The target was a Promicromonospora protein of the polyketide cyclase/dehydrase/lipid transport family: MTAVRFHLDSTLAPSAAMRVLTDFSPARAEAWPTIDADHLTVHAQGDSWAEVTEGTAAAWERARYEWDDERGRVDITTLDSKVFGPGGGWVFQVSPDGDGSRIDVELTRRPQTFQRKLLAALLPLVGPASLSKSFAGPLQAR

The starting binder was a nanobody, numbered here sequentially along its chain rather than by an antibody scheme: QVQLVESGGGLVQPGRSLRLSCAASGYDFSTRRMAWYRQAPGKQRELVASIFPDGNTFYADSVKGRFTISRDNGKNTVYLQMNSLKPEDTAVYYCNVGVNDYWGQGTQVTVSS

Computed backbone of the complex, before any changes:
Amino acid sequence: MTAVRFHLDSTLAPSAAMRVLTDFSPARAEAWPTIDADHLTVHAQGDSWAEVTEGTAAAWERARYEWDDERGRVDITTLDSKVFGPGGGWVFQVSPDGDGSRIDVELTRRPQTFQRKLLAALLPLVGPASLSKSFAGPLQAR
Amino acid sequence: QVQLVESGGGLVQPGRSLRLSCAASGYDFSTRRMAWYRQAPGKQRELVASIFPDGNTFYADSVKGRFTISRDNGKNTVYLQMNSLKPEDTAVYYCNVGVNDYWGQGTQVTVSS
Repeated sequence: MTAVRFHLDSTLAPSAAMRVLTDFSPARAEAWPTIDADHLTVHAQGDSWAEVTEGTAAAWERARYEWDDERGRVDITTLDSKVFGPGGGWVFQVSPDGDGSRIDVELTRRPQTFQRKLLAALLPLVGPASLSKSFAGPLQAR
Repeated sequence: QVQLVESGGGLVQPGRSLRLSCAASGYDFSTRRMAWYRQAPGKQRELVASIFPDGNTFYADSVKGRFTISRDNGKNTVYLQMNSLKPEDTAVYYCNVGVNDYWGQGTQVTVSS
């Protein structure tokens, strides 16, 4: 198992950062550079969870989101992924930091076949710096 | 302080069944996703099944129709019913909470004639 960890220092208050992470309206595809509008499908949604397929033709993921607004936590279980297959996922921990937030991010990935391991090596989305850069816009991070 | 203790593994013949249990303590069991993973020798650990707090489940393609995950919130226990076992199901089976938060020690399942 491989884990990627980084953090963001966001100007958003914790509740606003949580809303950005858990907004599954069509605006999500506009806000997140890693999500194409034709690759965002909400399969089901509840008050503190959602099942979605999102991303691009090259790098989509079907995931189960579960969040806790009081704790500032979002758990994202990977149910399927074009690059990695099922397993692993994301954890976002949002904490107050002055008028904004610190957002701690952990990604775990479980490539299960040689083809998926090879695809992962060809896609530059696995490094902390690249992921941090992709998230900085939507989460208004410095 | 979180503890996950798997049990129920063993040696069985192909086509037989086993039921794994994972006893959990030290966290609010009913609010967390629980999962079973497995790791065969020389392979990476792979997701077998998940059960979410709302009761929804997920299964890897290799076990669909043969394995059933369930939970008992009153006993803080998650189960894996494994039917029609095959030699390729041979692995150490691990209980997991959350995405990557905590793991049990594992229980060995061996399917051999």

The site lay mostly on the target's strands, where charged R64, E66, R73 and D75 sat alongside T77, L79, G89 and V91. All structures and binding effects here are predictions, not experimental findings. Each step made replacements in the template, the best design up to that point.

Step 1 was D54S, in CDR2, and predicted affinity fell sharply relative to the template. The binder's D54 had formed a salt bridge with target R64, a pairing that neutral serine cannot offer. The variant could not be placed reliably on the target.

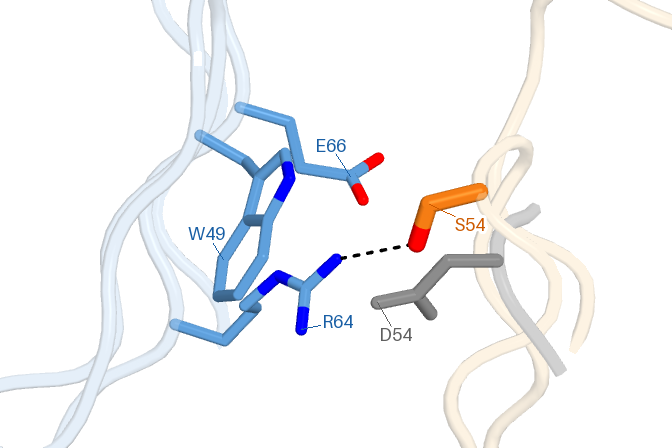
D54S near target W49, R64 and E66, with the old side chain gray, the new one orange and target residues blue. Throughout, dashed lines are the polar contacts of just the one model drawn; the text goes by what most predictions agree on, which may be fewer bonds.

Step 2, G98I in CDR3, gave a variant whose modelled binding was badly impaired. The glycine had only grazed target D75, and no dependable complex emerged with isoleucine. A branched side chain may have crowded the site or restricted the loop's backbone.

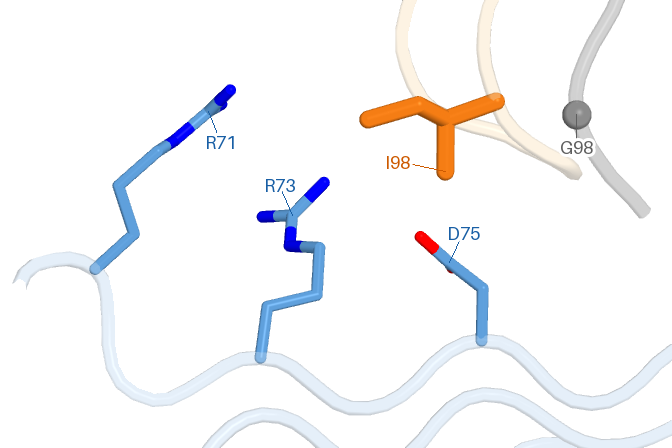
G98I near target R71, R73 and D75.

Following D54P in step 3, the complex was predicted to be much less stable, and its arrangement was uncertain. Proline, like serine, removed the charge facing target R64, suggesting that the salt bridge helped anchor CDR2.

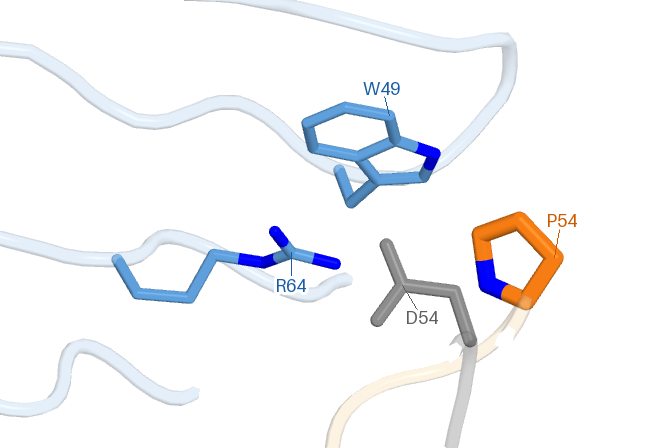
D54P near target W49 and R64.

Step 4 combined P53T and G55D in CDR2 with D101E in CDR3, and expected affinity improved. Proline had hardly reached target E66, whereas threonine hydrogen-bonded to it through both hydroxyl and backbone. Binder E101 kept the salt bridge to target R73 and, in this model, avoided the like charge of D75. Position 55 made no lasting contact before or after, and binder R32 lost its salt bridge to target D75. No replacement could take sole credit, and all three entered the template.

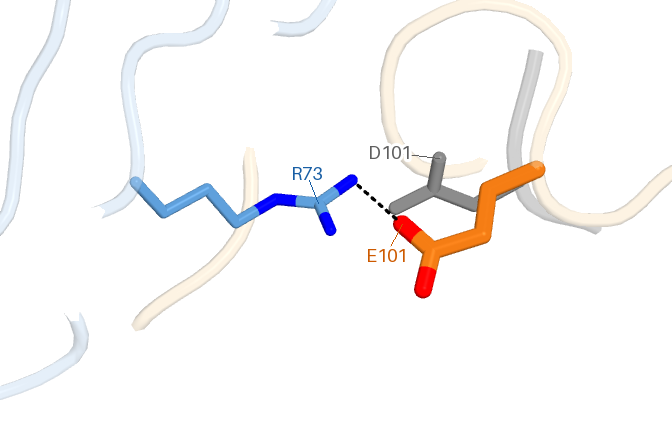
D101E with target R73.

With F52Y in step 5, also in CDR2, computed affinity dropped steeply. The phenylalanine had rested against target R64, E66 and T77, while the tyrosine variant found no convincing placement. The added hydroxyl may have been hard to accommodate there.

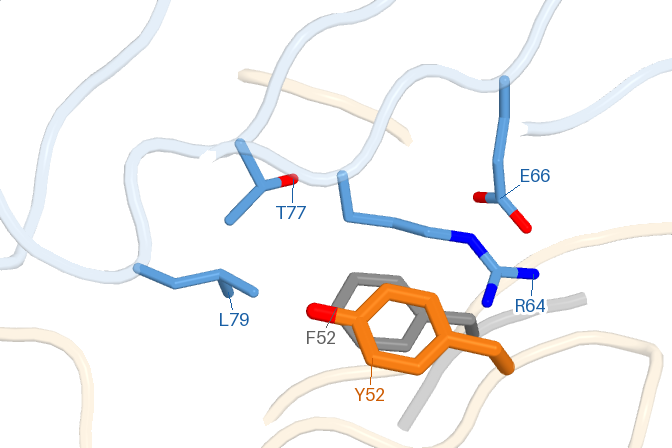
F52Y near target R64, E66, T77 and L79.

Step 6 tried F58Y, another CDR2 replacement, and the variant was predicted to bind better. The ring stayed against target L79 and now hydrogen-bonded to its backbone, so the longer side chain probably fitted this patch more closely. Framework Y37 also switched its hydrogen bond from the backbone of target G88 to that of G87. Y58 was carried forward.

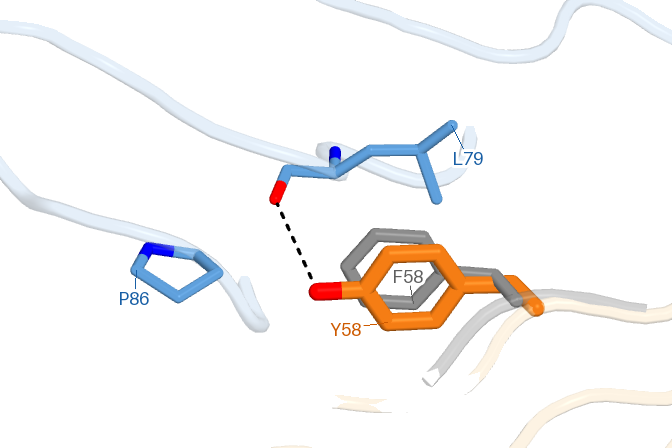
F58Y with target L79 and P86.

After D28T in CDR1, step 7, the modelled complex was more stable. Neither residue touched the target consistently, and although framework W103 gained contact with target R110, the contacts did not clearly explain the improvement. T28 joined the template.

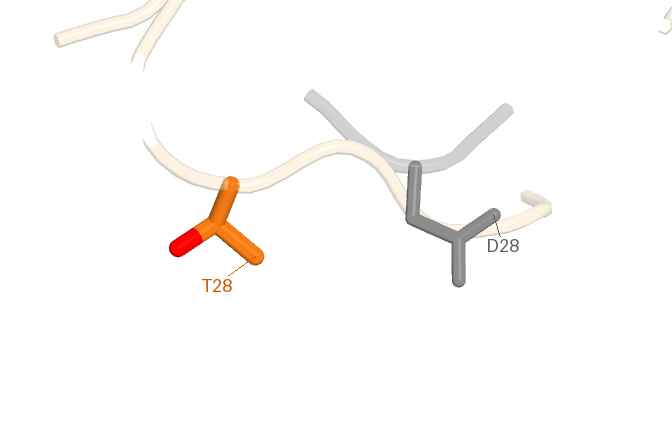
D28T, with the old binder laid onto the new pose and no target residue close enough to draw.

Step 8 brought together R32I in CDR1, F52Y and Y58F, and predicted affinity was greatly reduced. Isoleucine removed a positive charge near target R71 but scarcely touched that residue. Binder Y52 kept the phenylalanine's neighbors, while F58 lay against target L79 and P86 without the backbone hydrogen bond. Both aromatic choices had fared worse in earlier comparisons, so either could have contributed.

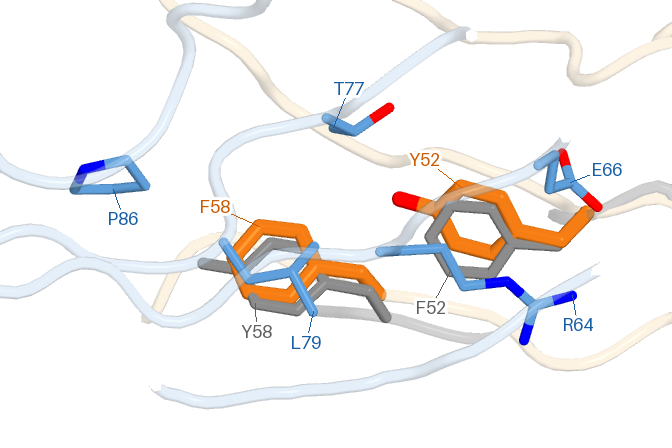
F52Y and Y58F with target R64, E66, T77, L79 and P86.

Step 9 made Y58W, N100T and E101D, and expected affinity fell far below the template's. Tryptophan covered target L79 and P86 but lost the hydrogen bond. In CDR3, N100 had touched target V91 and hydrogen-bonded to T108, whereas threonine held no contact. Binder E101, which in this template bridged both R71 and R73 of the target, gave way to an aspartate paired with target R5, near the like-charged E106. CDR3 appeared to have shifted.

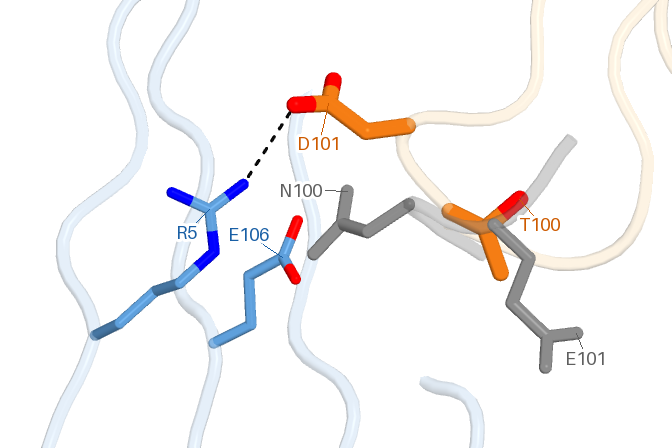
E101D and N100T with target R5 and E106, the old binder laid onto the new pose.

Step 10 made E101D alone, and modelled binding was severely impaired. Aspartate retained the salt bridge to target R73 but lost R71. With the charge unchanged, glutamate's extra methylene was probably what let it reach both arginines.

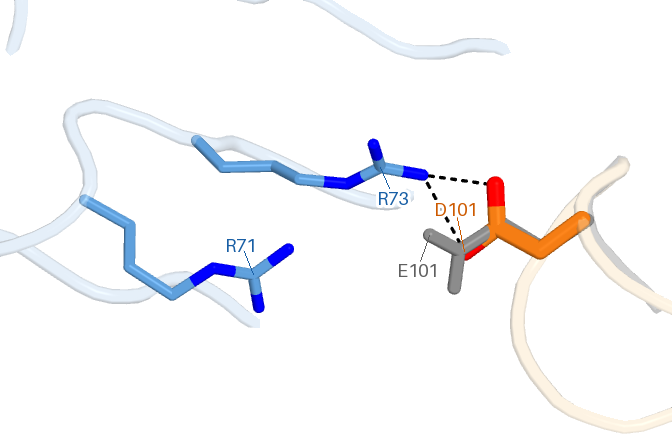
E101D with target R71 and R73.

Following Y58H in step 11, the complex was computed to be less stable. Histidine still touched target L79 but made no hydrogen bond to its backbone. A smaller, more polar ring likely suited the leucine less well.

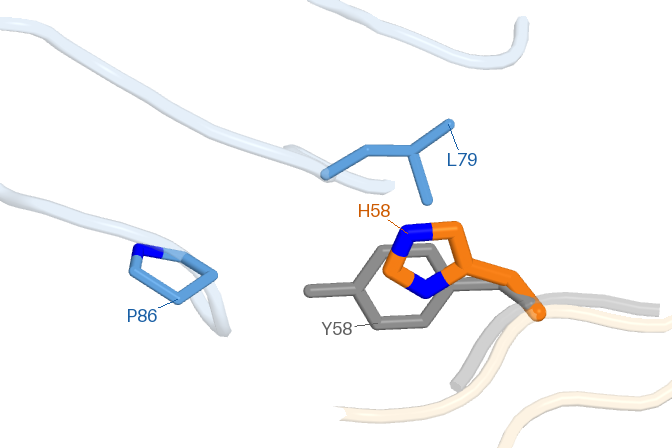
Y58H with target L79 and P86.

Predicted affinity after Y58W alone, step 12, was about unchanged. Tryptophan gave up the hydrogen bond but spread across target L79 and P86, suggesting that a broad aromatic surface could compensate. The template kept tyrosine.

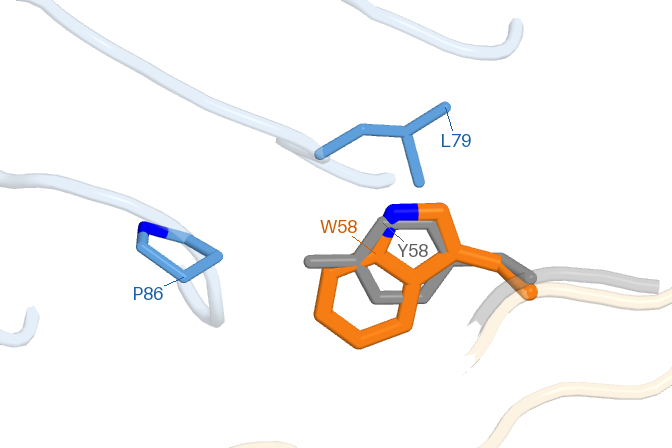
Y58W with target L79 and P86.

Step 13 combined D54Y, V99K and N100Y, and computed affinity decreased drastically. No trustworthy complex was obtained. The replacements removed the acid facing target R64, put a charge where valine had nestled against target D75, I76, G89 and V91, and enlarged the residue beside target T108. Their effects could not be separated, though losing D54 had already been costly alone.

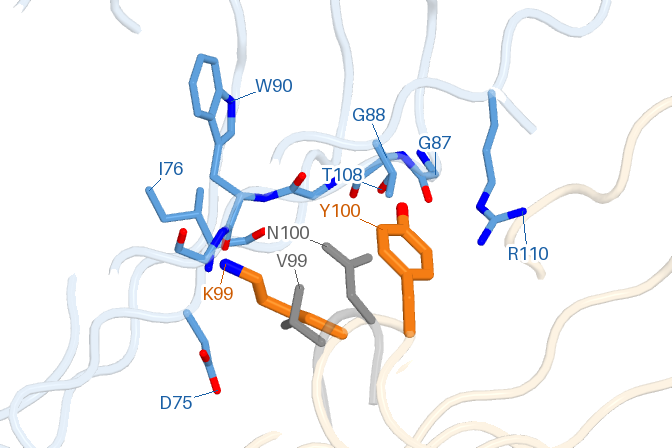
V99K and N100Y laid onto the earlier design's pose, near target D75, I76, G87, G88, G89, W90, V91, T108 and R110.

In step 14, the variant carrying R33H in CDR1 with T53R and N56D in CDR2 was predicted to bind far worse. Binder R53 kept the backbone hydrogen bond to target E66 and added bonds to target S48 and the W67 backbone, but lost threonine's side-chain bond to E66. Binder D56 formed a salt bridge with target R64, which asparagine had only brushed. Meanwhile, H33 lost the hydrogen bond to target T77, and framework Y37 let go of target G87 and R110. The new contacts apparently did not repay those losses.

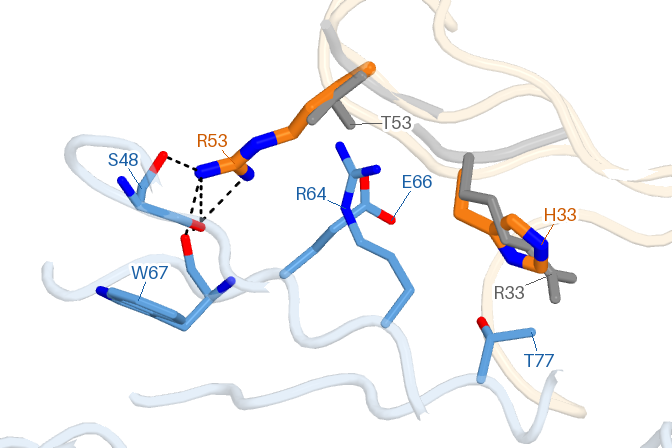
T53R and R33H with target S48, R64, E66, W67 and T77.

With Y58D in step 15, the modelled complex was far less stable. Aspartate still touched target L79 but lacked both the ring and the hydrogen bond, and framework Y37 and L47 lost contact with target G87. A small, charged group was probably a poor match for this nonpolar patch.

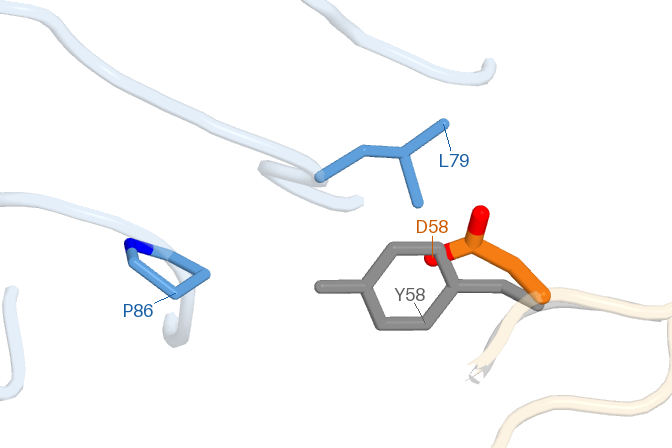
Y58D with target L79 and P86.

Step 16 was V99R, after which expected affinity was sharply reduced. Arginine reached further than valine, touching target T77 and G88 and hydrogen-bonding to the backbones of target I76 and G87. However, binder F52 lost target T77, and framework R45 and W103 lost their contacts with target Q112 and R110, respectively. Fitting in so long a charged side chain may have disturbed the wider interface.

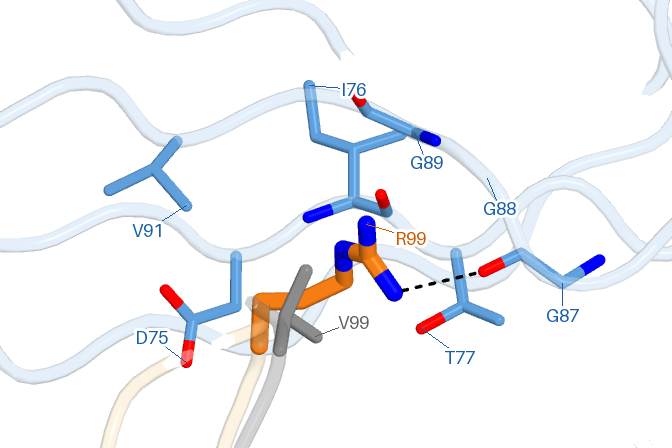
V99R with target D75, I76, T77, G87, G88, G89 and V91.

Step 17, N100H, lowered predicted affinity relative to the template. Histidine preserved asparagine's contact with target V91 and hydrogen bond to T108, and also touched target G89, W90, E106 and L107. Binder W103 lost target R110, but the contacts offered no clear explanation.

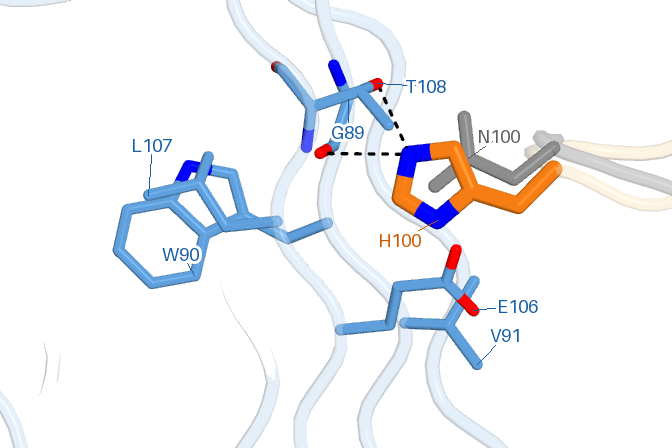
N100H with target G89, W90, V91, E106, L107 and T108.

Step 18 combined R33K, Y58R and E101Q, and modelled binding was heavily impaired, with no credible placement on the target. The replacements altered the hydrogen-bond partner of target T77, removed the aromatic ring over L79 and neutralized the acid facing R71 and R73. Any of these could have contributed.

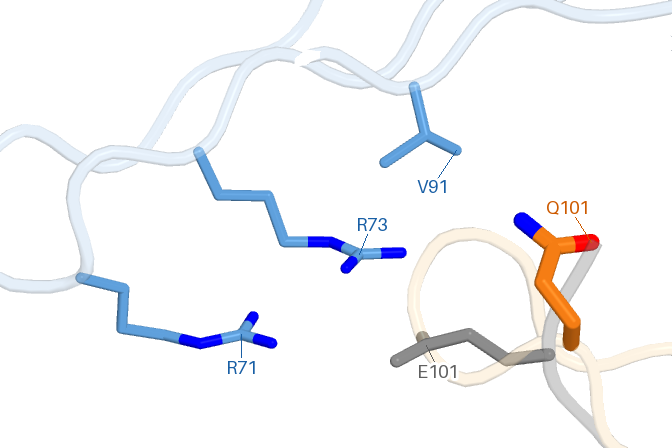
E101Q laid onto the earlier design's pose, near target R71, R73 and V91.

The best design was therefore the template from step 7, carrying D28T, P53T, G55D, F58Y and D101E. It was predicted to bind far better than the starting nanobody, with a confidently modelled interface.

Its sequence was: QVQLVESGGGLVQPGRSLRLSCAASGYTFSTRRMAWYRQAPGKQRELVASIFTDDNTYYADSVKGRFTISRDNGKNTVYLQMNSLKPEDTAVYYCNVGVNEYWGQGTQVTVSS

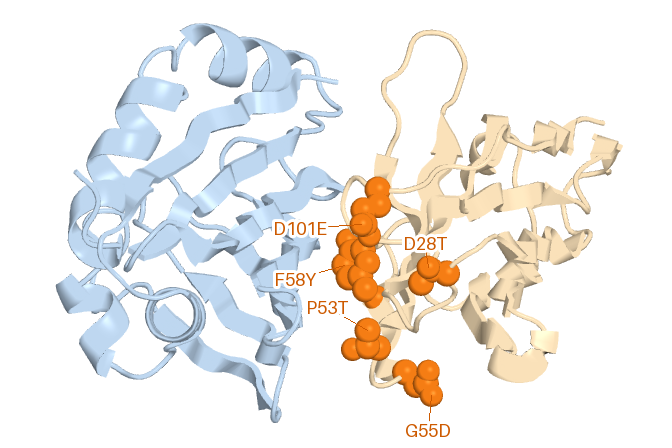
The final complex, with the target pale blue, the binder pale orange and side chains that differ from the start as orange spheres.

For this target, the predictions favored acids opposite its arginines: binder D54 for R64, and the longer E101 for R71 and R73. They favored phenylalanine at binder position 52, against target R64, E66 and T77, and a large aromatic at 58, either tyrosine or tryptophan, over target L79. Binder G98, compact V99 and N100 suited the surface around target D75, V91 and T108. The best design also hydrogen-bonded through T53 to target E66, R33 to T77 and framework Y37 to G87, although those positions were never varied alone.

The predictions argued against removing the charge at binder position 54, shortening 101, adding a hydroxyl at 52, putting a small polar residue at 58, or enlarging 98 through 100. Extra local contacts did not ensure better predicted binding, particularly when established ones were lost elsewhere.